# A nanobody against a bacterial Dabb family protein

The target was a bacterial Dabb family protein with the sequence: MIQHVVVWKFKEGTEDLQNQFVEGLKGLVGQIDGIRSLHVGRNENPNETYDVSLVMEFDNMEDLSSYANDPRHLAVAKIAKENAEVRACVDFTI

The starting nanobody, numbered sequentially along its chain like the target, was: EVQLVESGGGLVQPGGSLRLSCAASGFHFEIYSMGWFRQAPGQEREFVALIAAVWDATDYSDSARGRFTISRDNAKNTVYLQMNSLKPEDTGVYFCAAILLDPSRRAEEYKYWGQGTQVTVSS

Predicted complex (target, then binder):
């Protein structure tokens, strides 16, 4: 089981784009095979500086790689590519 | 607020052409597949054409194939329907619709809808 954990910091003034990014990521469930679970949301803690976090589960690294290269994921990921200032990601086995 | 606004409808003689436009706002257009549906008086809303958000995949109803062309311009947040060789049976209200990611021929799967533009094909 692979855990895919991502945190983003977005440019100032992008709240609407952050909402659309979160909804786009949720929309991938049931369209891209291999997603075992997906949890994504905006930061609720005013004392923290990052804006969005994602936690996903895959059976293996092949399924994660297939997801990462899926055109639907790439289209949603472009929102963050164009509007996020920082991205941090860890993929680990449990 | 999401808005889809159709334009380009009108009265045309059989064999004529029309180009419909649908201007979208309020969402990230590039991750939505777009569809055109039509409704004649007393009829159910029927699928006409779709264009996928990813790739340039398109699909058409049997009645539209070969006569109609759907296209999109992501820079203008606009989807188009070029309608050629129009027939009286093409008469109806044409609706633009949006669905997140994968497209569908089924109207009930679309989340956002325009108010429609009238197309009338008559002598």

All structures and effects on binding described here were predicted by a computational model, and none was measured.

## CDR2 and CDR3 against the target's helices

V54E, in the binder's CDR2, was a large predicted loss for binding relative to the starting design, the first running best. V54 had rested against target P71 and R72, whereas the glutamate variant could not be placed reliably. Although an acid might seem a natural partner for arginine, this spot probably called for nonpolar contact with the proline ring and the arginine's hydrocarbon stem.

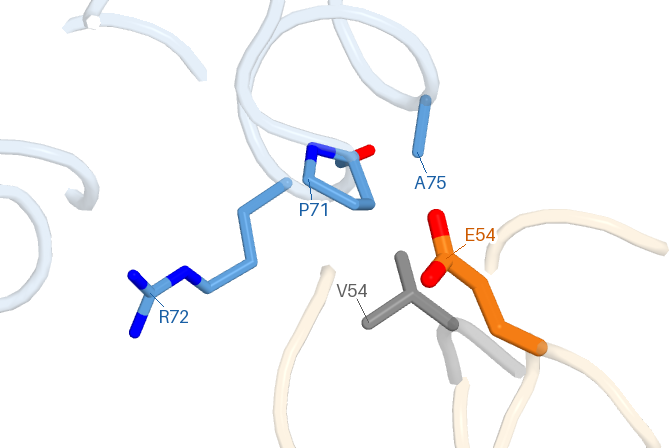
V54E beside target P71, R72 and A75, with the old side chain in gray, the new one in orange and target residues in blue. In every panel, a dashed line is a polar contact in that particular model; the text counts only contacts that most of the models share.

L100H, in CDR3, was flagged for a large predicted loss of affinity. The leucine had lain over target G24 while its backbone hydrogen-bonded to target Q31. With histidine, the model found no convincing binding mode. Glycine leaves a shallow patch on a helix, which leucine may have covered better than a polar ring could.

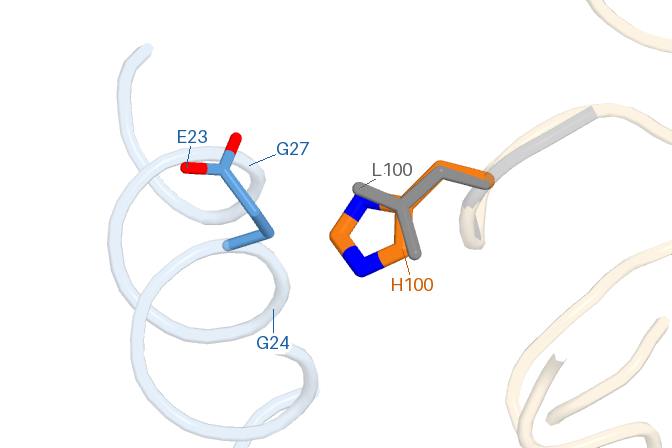
L100H, laid onto the earlier design's pose, with target E23, G24 and G27.

## CDR1 near target Q20

The prediction for F27G amounted to a major setback. Binder F27 had only grazed target Q20, yet removing its side chain left the complex uncertain. So slight a contact did not explain the result. The ring may instead have supported the shape of CDR1, as aromatic residues at this position often do.

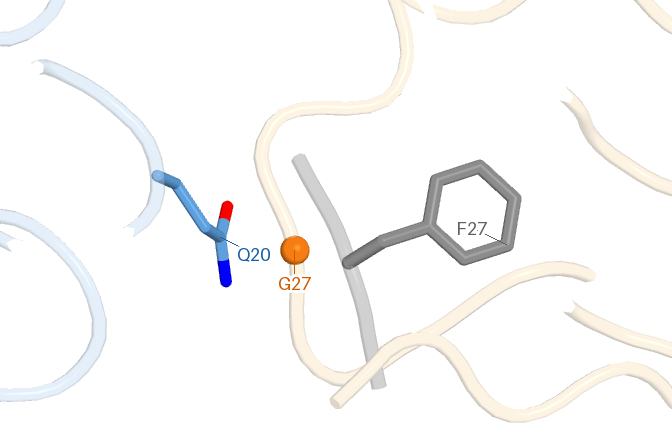
F27G with target Q20.

In this model, G26I appeared to leave the binder far worse at binding the target. Binder G26 had also made only glancing contact with target Q20, and the variant had no dependable placement. Glycine allows backbone angles that are difficult for a branched residue, so isoleucine may have distorted the entry to the loop.

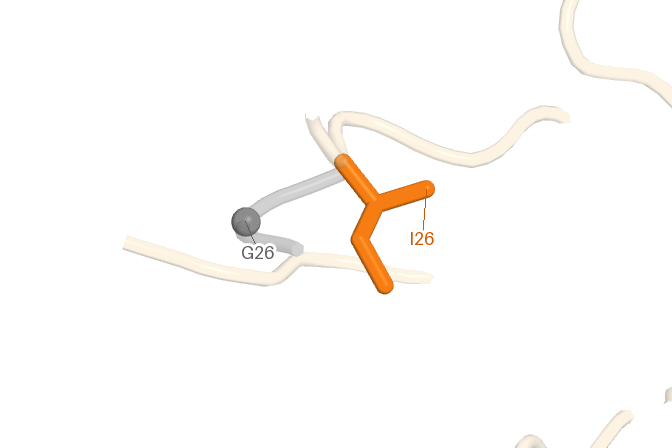
G26I, with no target residue close enough to be drawn.

Introduced into the running best, F27Y produced a large loss in predicted binding. Tyrosine kept the ring that had brushed target Q20 and added only a hydroxyl, but the model no longer settled on a complex. Aromatic character alone was apparently insufficient, perhaps because the ring's surroundings did not accommodate a polar tip.

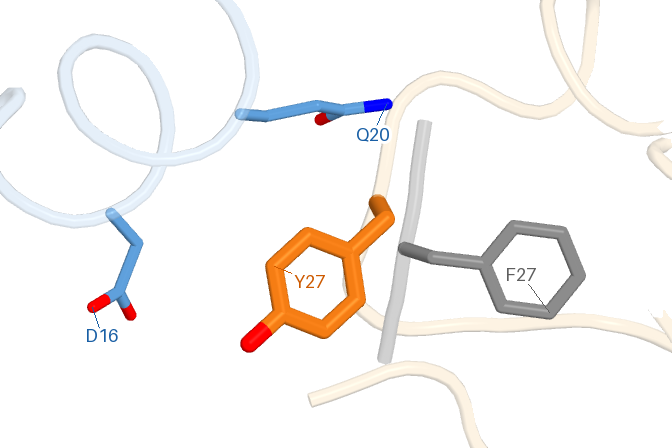
F27Y with target D16 and Q20.

## The nonpolar surface around target V76 and I79

Given L101N, the model expected greatly diminished binding. Binder L101 had reached across target G27, L28, Q31, R72 and V76, spanning two helices, and no trustworthy arrangement emerged with asparagine. The two side chains are broadly similar in shape, which suggested that the cost lay in burying a polar amide between hydrophobic residues.

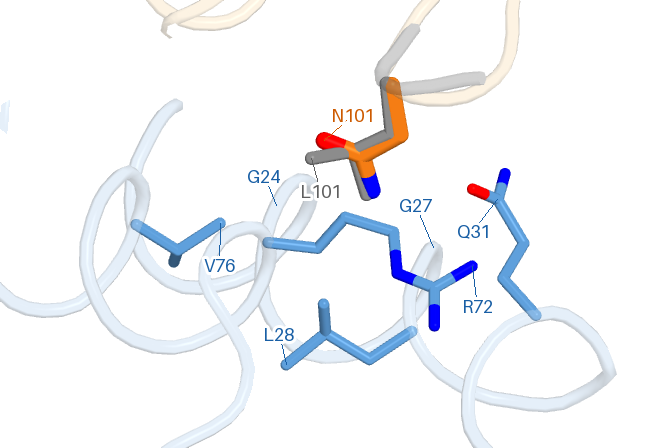
L101N, laid onto the earlier design's pose, with target G24, G27, L28, Q31, R72 and V76.

I31T, in CDR1, was a large computed loss for binding. The isoleucine had sat against target A75 and V76, while the threonine variant's position on the target was unclear. Threonine preserves the branching but is shorter and carries a hydroxyl, probably a poor match for two side chains that cannot form hydrogen bonds.

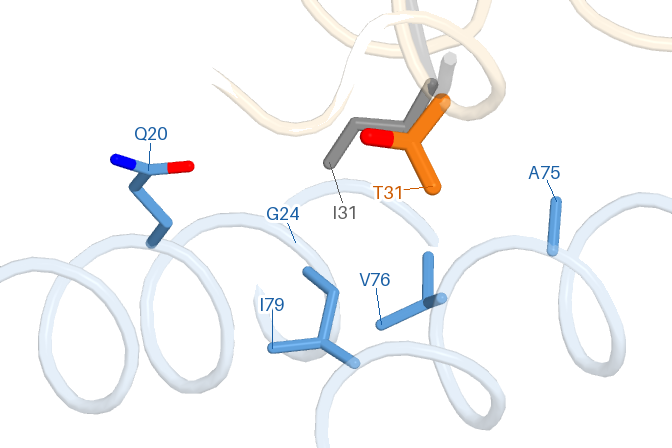
I31T with target Q20, G24, A75, V76 and I79.

H28V was flagged for a predicted gain in affinity and became the running best. Binder H28 had made a backbone hydrogen bond to target Q20 and leaned on target I79. Valine kept both interactions and also packed against Q20, suggesting that a compact nonpolar group fitted better between the two. The gain came even though the backbone hydrogen bond from binder L100 to target Q31 disappeared.

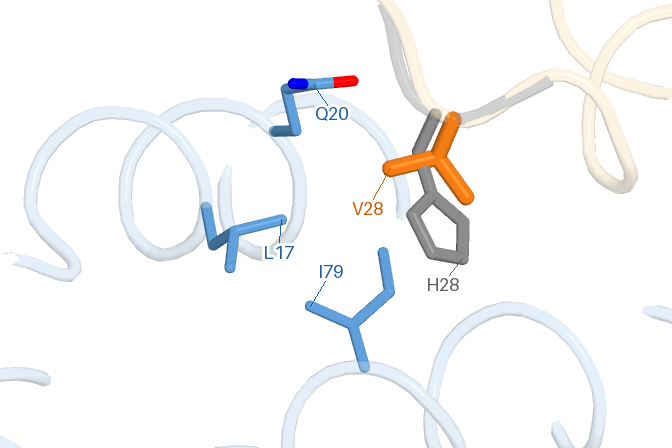
H28V with target L17, Q20 and I79.

For V28T, the computed verdict was a severe setback. Valine's contacts with target Q20 and I79 gave way to an ill-defined complex. Because threonine nearly duplicates valine's shape, with a hydroxyl replacing one methyl, the comparison pointed to a need for nonpolar character at this position.

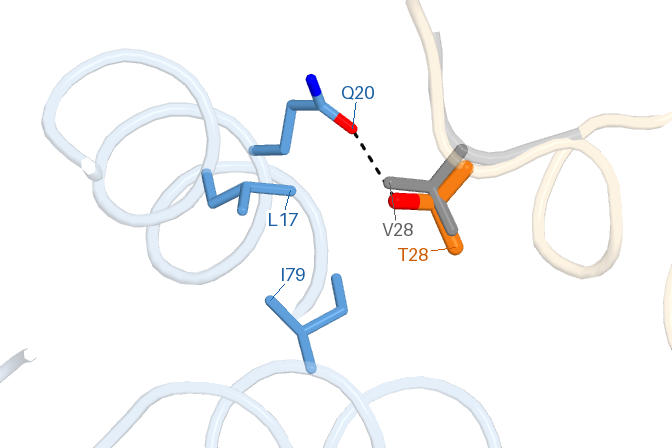
V28T with target L17, Q20 and I79.

## The flanks at target R72 and Q20

In the model, V54I appeared to make the nanobody worse at binding than the running best. Valine had touched both target P71 and R72, but isoleucine retained only P71. The extra carbon may have shifted how the side chain sat, so size seemed to matter here as well as hydrophobicity.

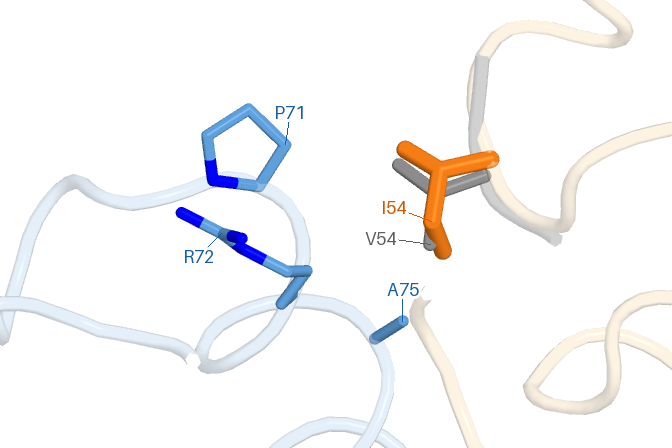
V54I with target P71, R72 and A75.

Placed in the running best, F27H produced a loss in modelled binding. Phenylalanine had made marginal contact with target Q20, and the histidine variant could not be positioned with confidence. Like tyrosine, histidine offered a more polar ring, and its result was consistent with a structural role for phenylalanine within the loop.

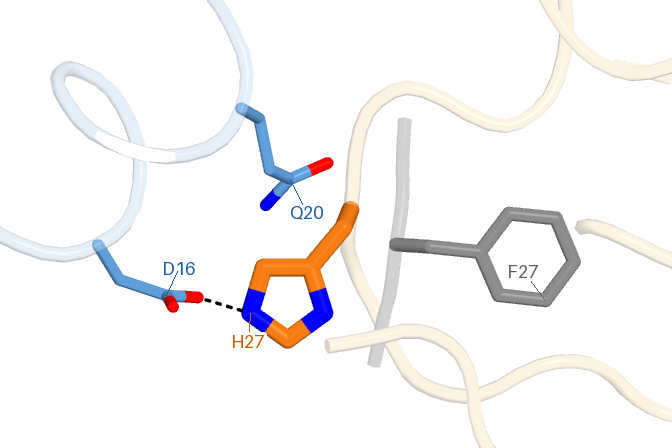
F27H with target D16 and Q20.

With D102W, binding was expected to be sharply diminished. Binder D102, in CDR3, had packed against target Q31, hydrogen-bonded to it through the backbone and formed a salt bridge with target R72. Tryptophan yielded no credible complex. It removed a charge and added a bulky ring at once, and this variant alone could not separate the two effects.

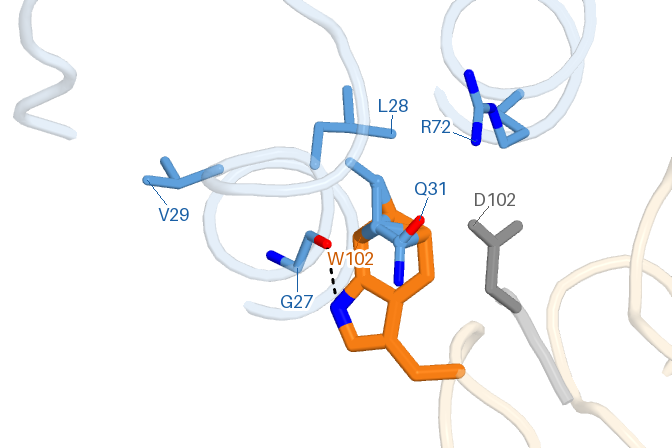
D102W with target G27, L28, V29, Q31 and R72.

## Along CDR1

Y32S was a large loss for predicted binding. Binder Y32 had no persistent contact with the target, yet serine left the binding mode unresolved. The contacts offered no explanation, although the tyrosine might have braced neighbouring loop residues that did reach the target.

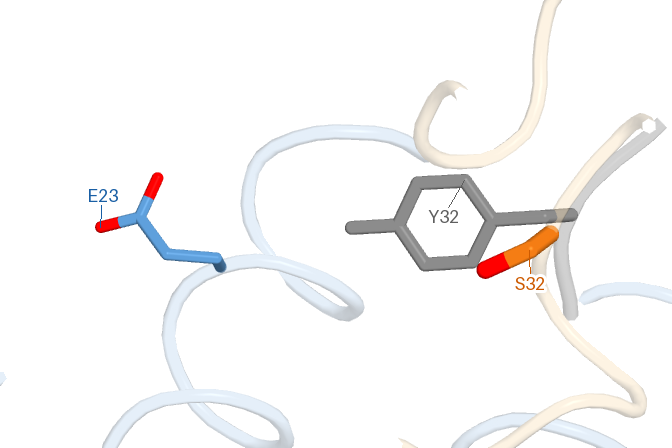
Y32S with target E23.

The model flagged V28E for a steep loss of affinity. Where valine had nestled against target Q20 and I79, glutamate gave no reliable fit. Bringing a carboxylate beside the isoleucine would probably strip it of water without supplying a compensating charge.

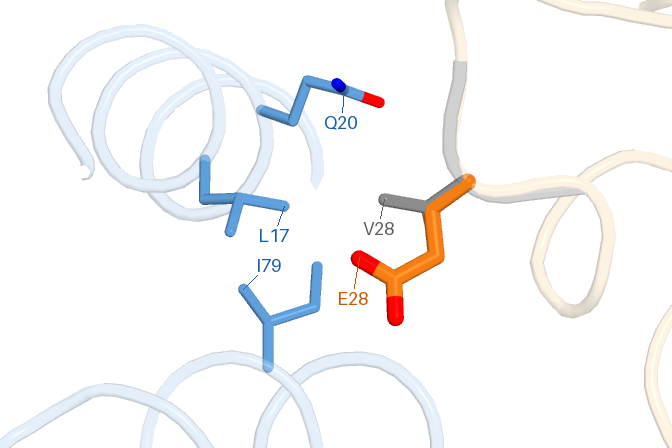
V28E, laid onto the earlier design's pose, with target L17, Q20 and I79.

V28Q came out as a major predicted setback. Valine's packing on target Q20 and I79 was again replaced by an uncertain arrangement. Glutamine is neutral, so charge alone could not account for the pattern at binder position 28. Histidine, threonine, glutamate and glutamine all ranked below valine, and polarity was their common feature.

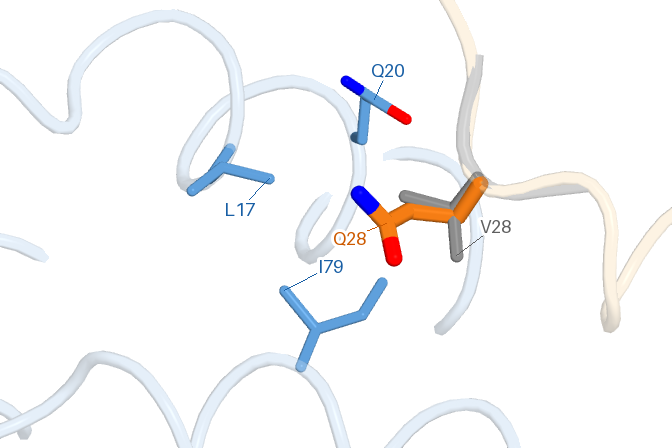
V28Q with target L17, Q20 and I79.

As modelled, E30L appeared to leave the binder much worse at binding the target. Binder E30 had formed a salt bridge with target K78, which leucine cannot make, and the variant lacked a well-defined placement. This part of CDR1 seemed to suit a charged group better than additional hydrophobic surface.

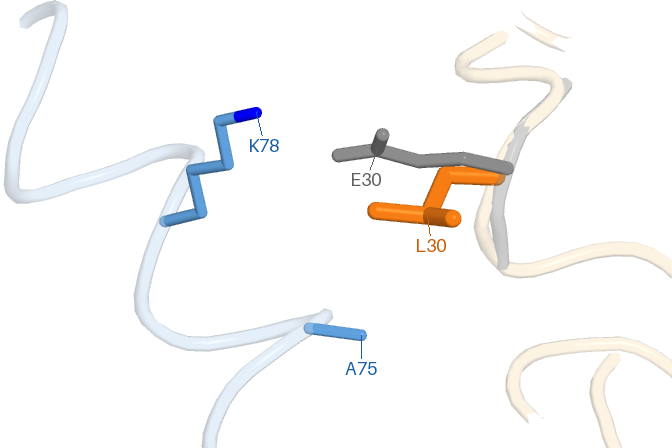
E30L with target A75 and K78.

Introduced into the running best, F27T produced a large computed loss in binding. The light touch of phenylalanine on target Q20 gave way to a complex the model could not resolve. Glycine, tyrosine, histidine and threonine had all fallen short, which suggested that the loop depended on both the bulk and the nonpolar surface of the phenyl ring.

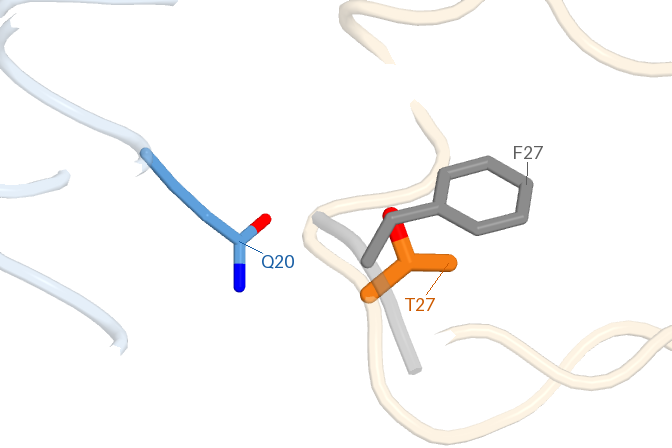
F27T with target Q20.

## The edge at target Q31, P71 and R72

Given D102K, the model expected improved binding, and the mutation joined H28V in the running best. Lysine still lay against target Q31, but both the backbone hydrogen bond to that residue and the salt bridge with target R72 were gone. These changes did not explain the gain. They did indicate that the acid was dispensable, making tryptophan's bulk or hydrophobicity the likelier cause of the earlier loss at this position.

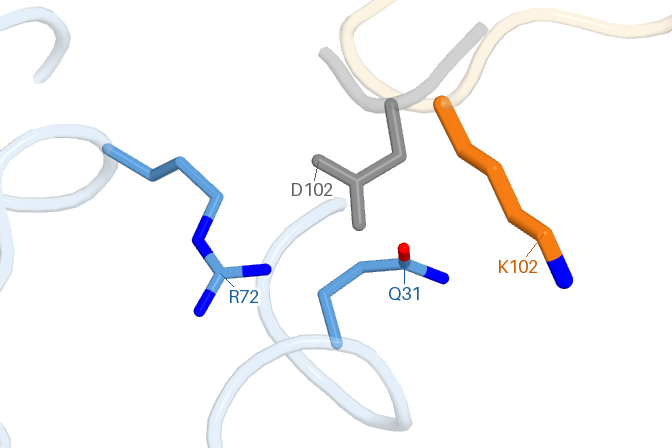
D102K with target Q31 and R72.

W55N, in CDR2, was a predicted gain for binding and was carried forward. In the running best, binder W55 had pressed against target P71 and R72, whereas asparagine made no lasting contact with the target. The contacts therefore gave no direct reason for the improvement. A smaller, polar residue may have let the neighbouring parts of the binder settle more comfortably.

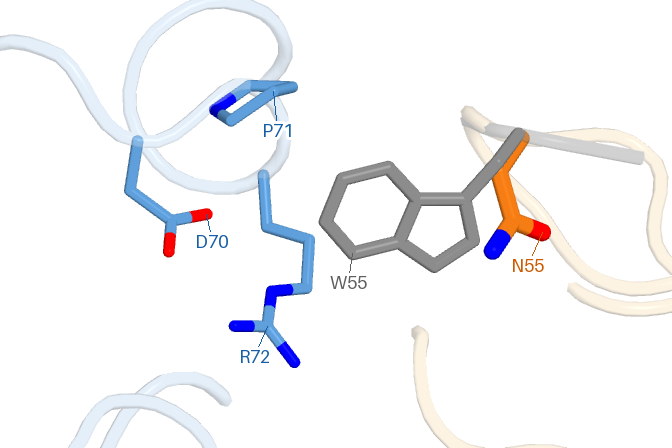
W55N with target D70, P71 and R72.

## The assembled interface

The best design overall carried H28V/W55N/D102K and had the sequence: EVQLVESGGGLVQPGGSLRLSCAASGFVFEIYSMGWFRQAPGQEREFVALIAAVNDATDYSDSARGRFTISRDNAKNTVYLQMNSLKPEDTGVYFCAAILLKPSRRAEEYKYWGQGTQVTVSS

It ranked far above the starting design in predicted binding, and its interface was modelled with moderate confidence.

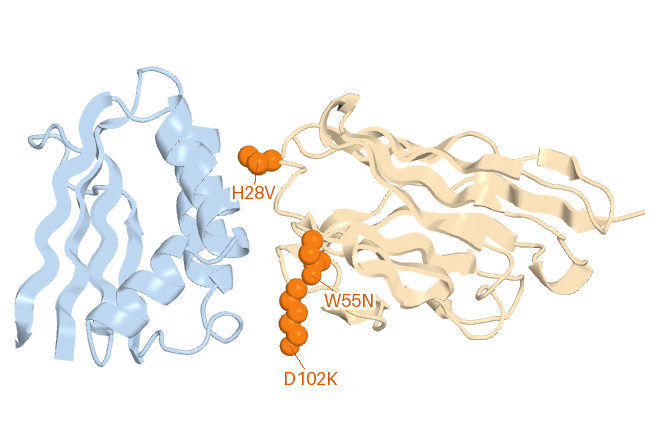
The whole final complex, with the target in pale blue, the binder in pale orange and the side chains of H28V/W55N/D102K as orange spheres.

The predictions favored a binder that met this target's helices with aliphatic side chains from all three loops. In CDR1, V28 lay against target Q20 and I79, with a backbone hydrogen bond to Q20, and I31 covered target A75 and V76. In CDR2, V54 met target P71 and R72, where even isoleucine fitted less well. In CDR3, L100 covered target G24, and L101 rested on target G27 and L28.

Around that core, the model preferred polar residues: lysine at binder position 102, beside target Q31, and asparagine at binder position 55. It also favored keeping binder G26, F27 and Y32, possibly for loop shape, and E30 over leucine, although the salt bridge to target K78 was not among the final contacts. The changes to avoid, by these predictions, were polar or charged groups at the aliphatic positions, tryptophan at binder positions 55 and 102, and replacement of CDR1 residues merely because they made little contact with the target.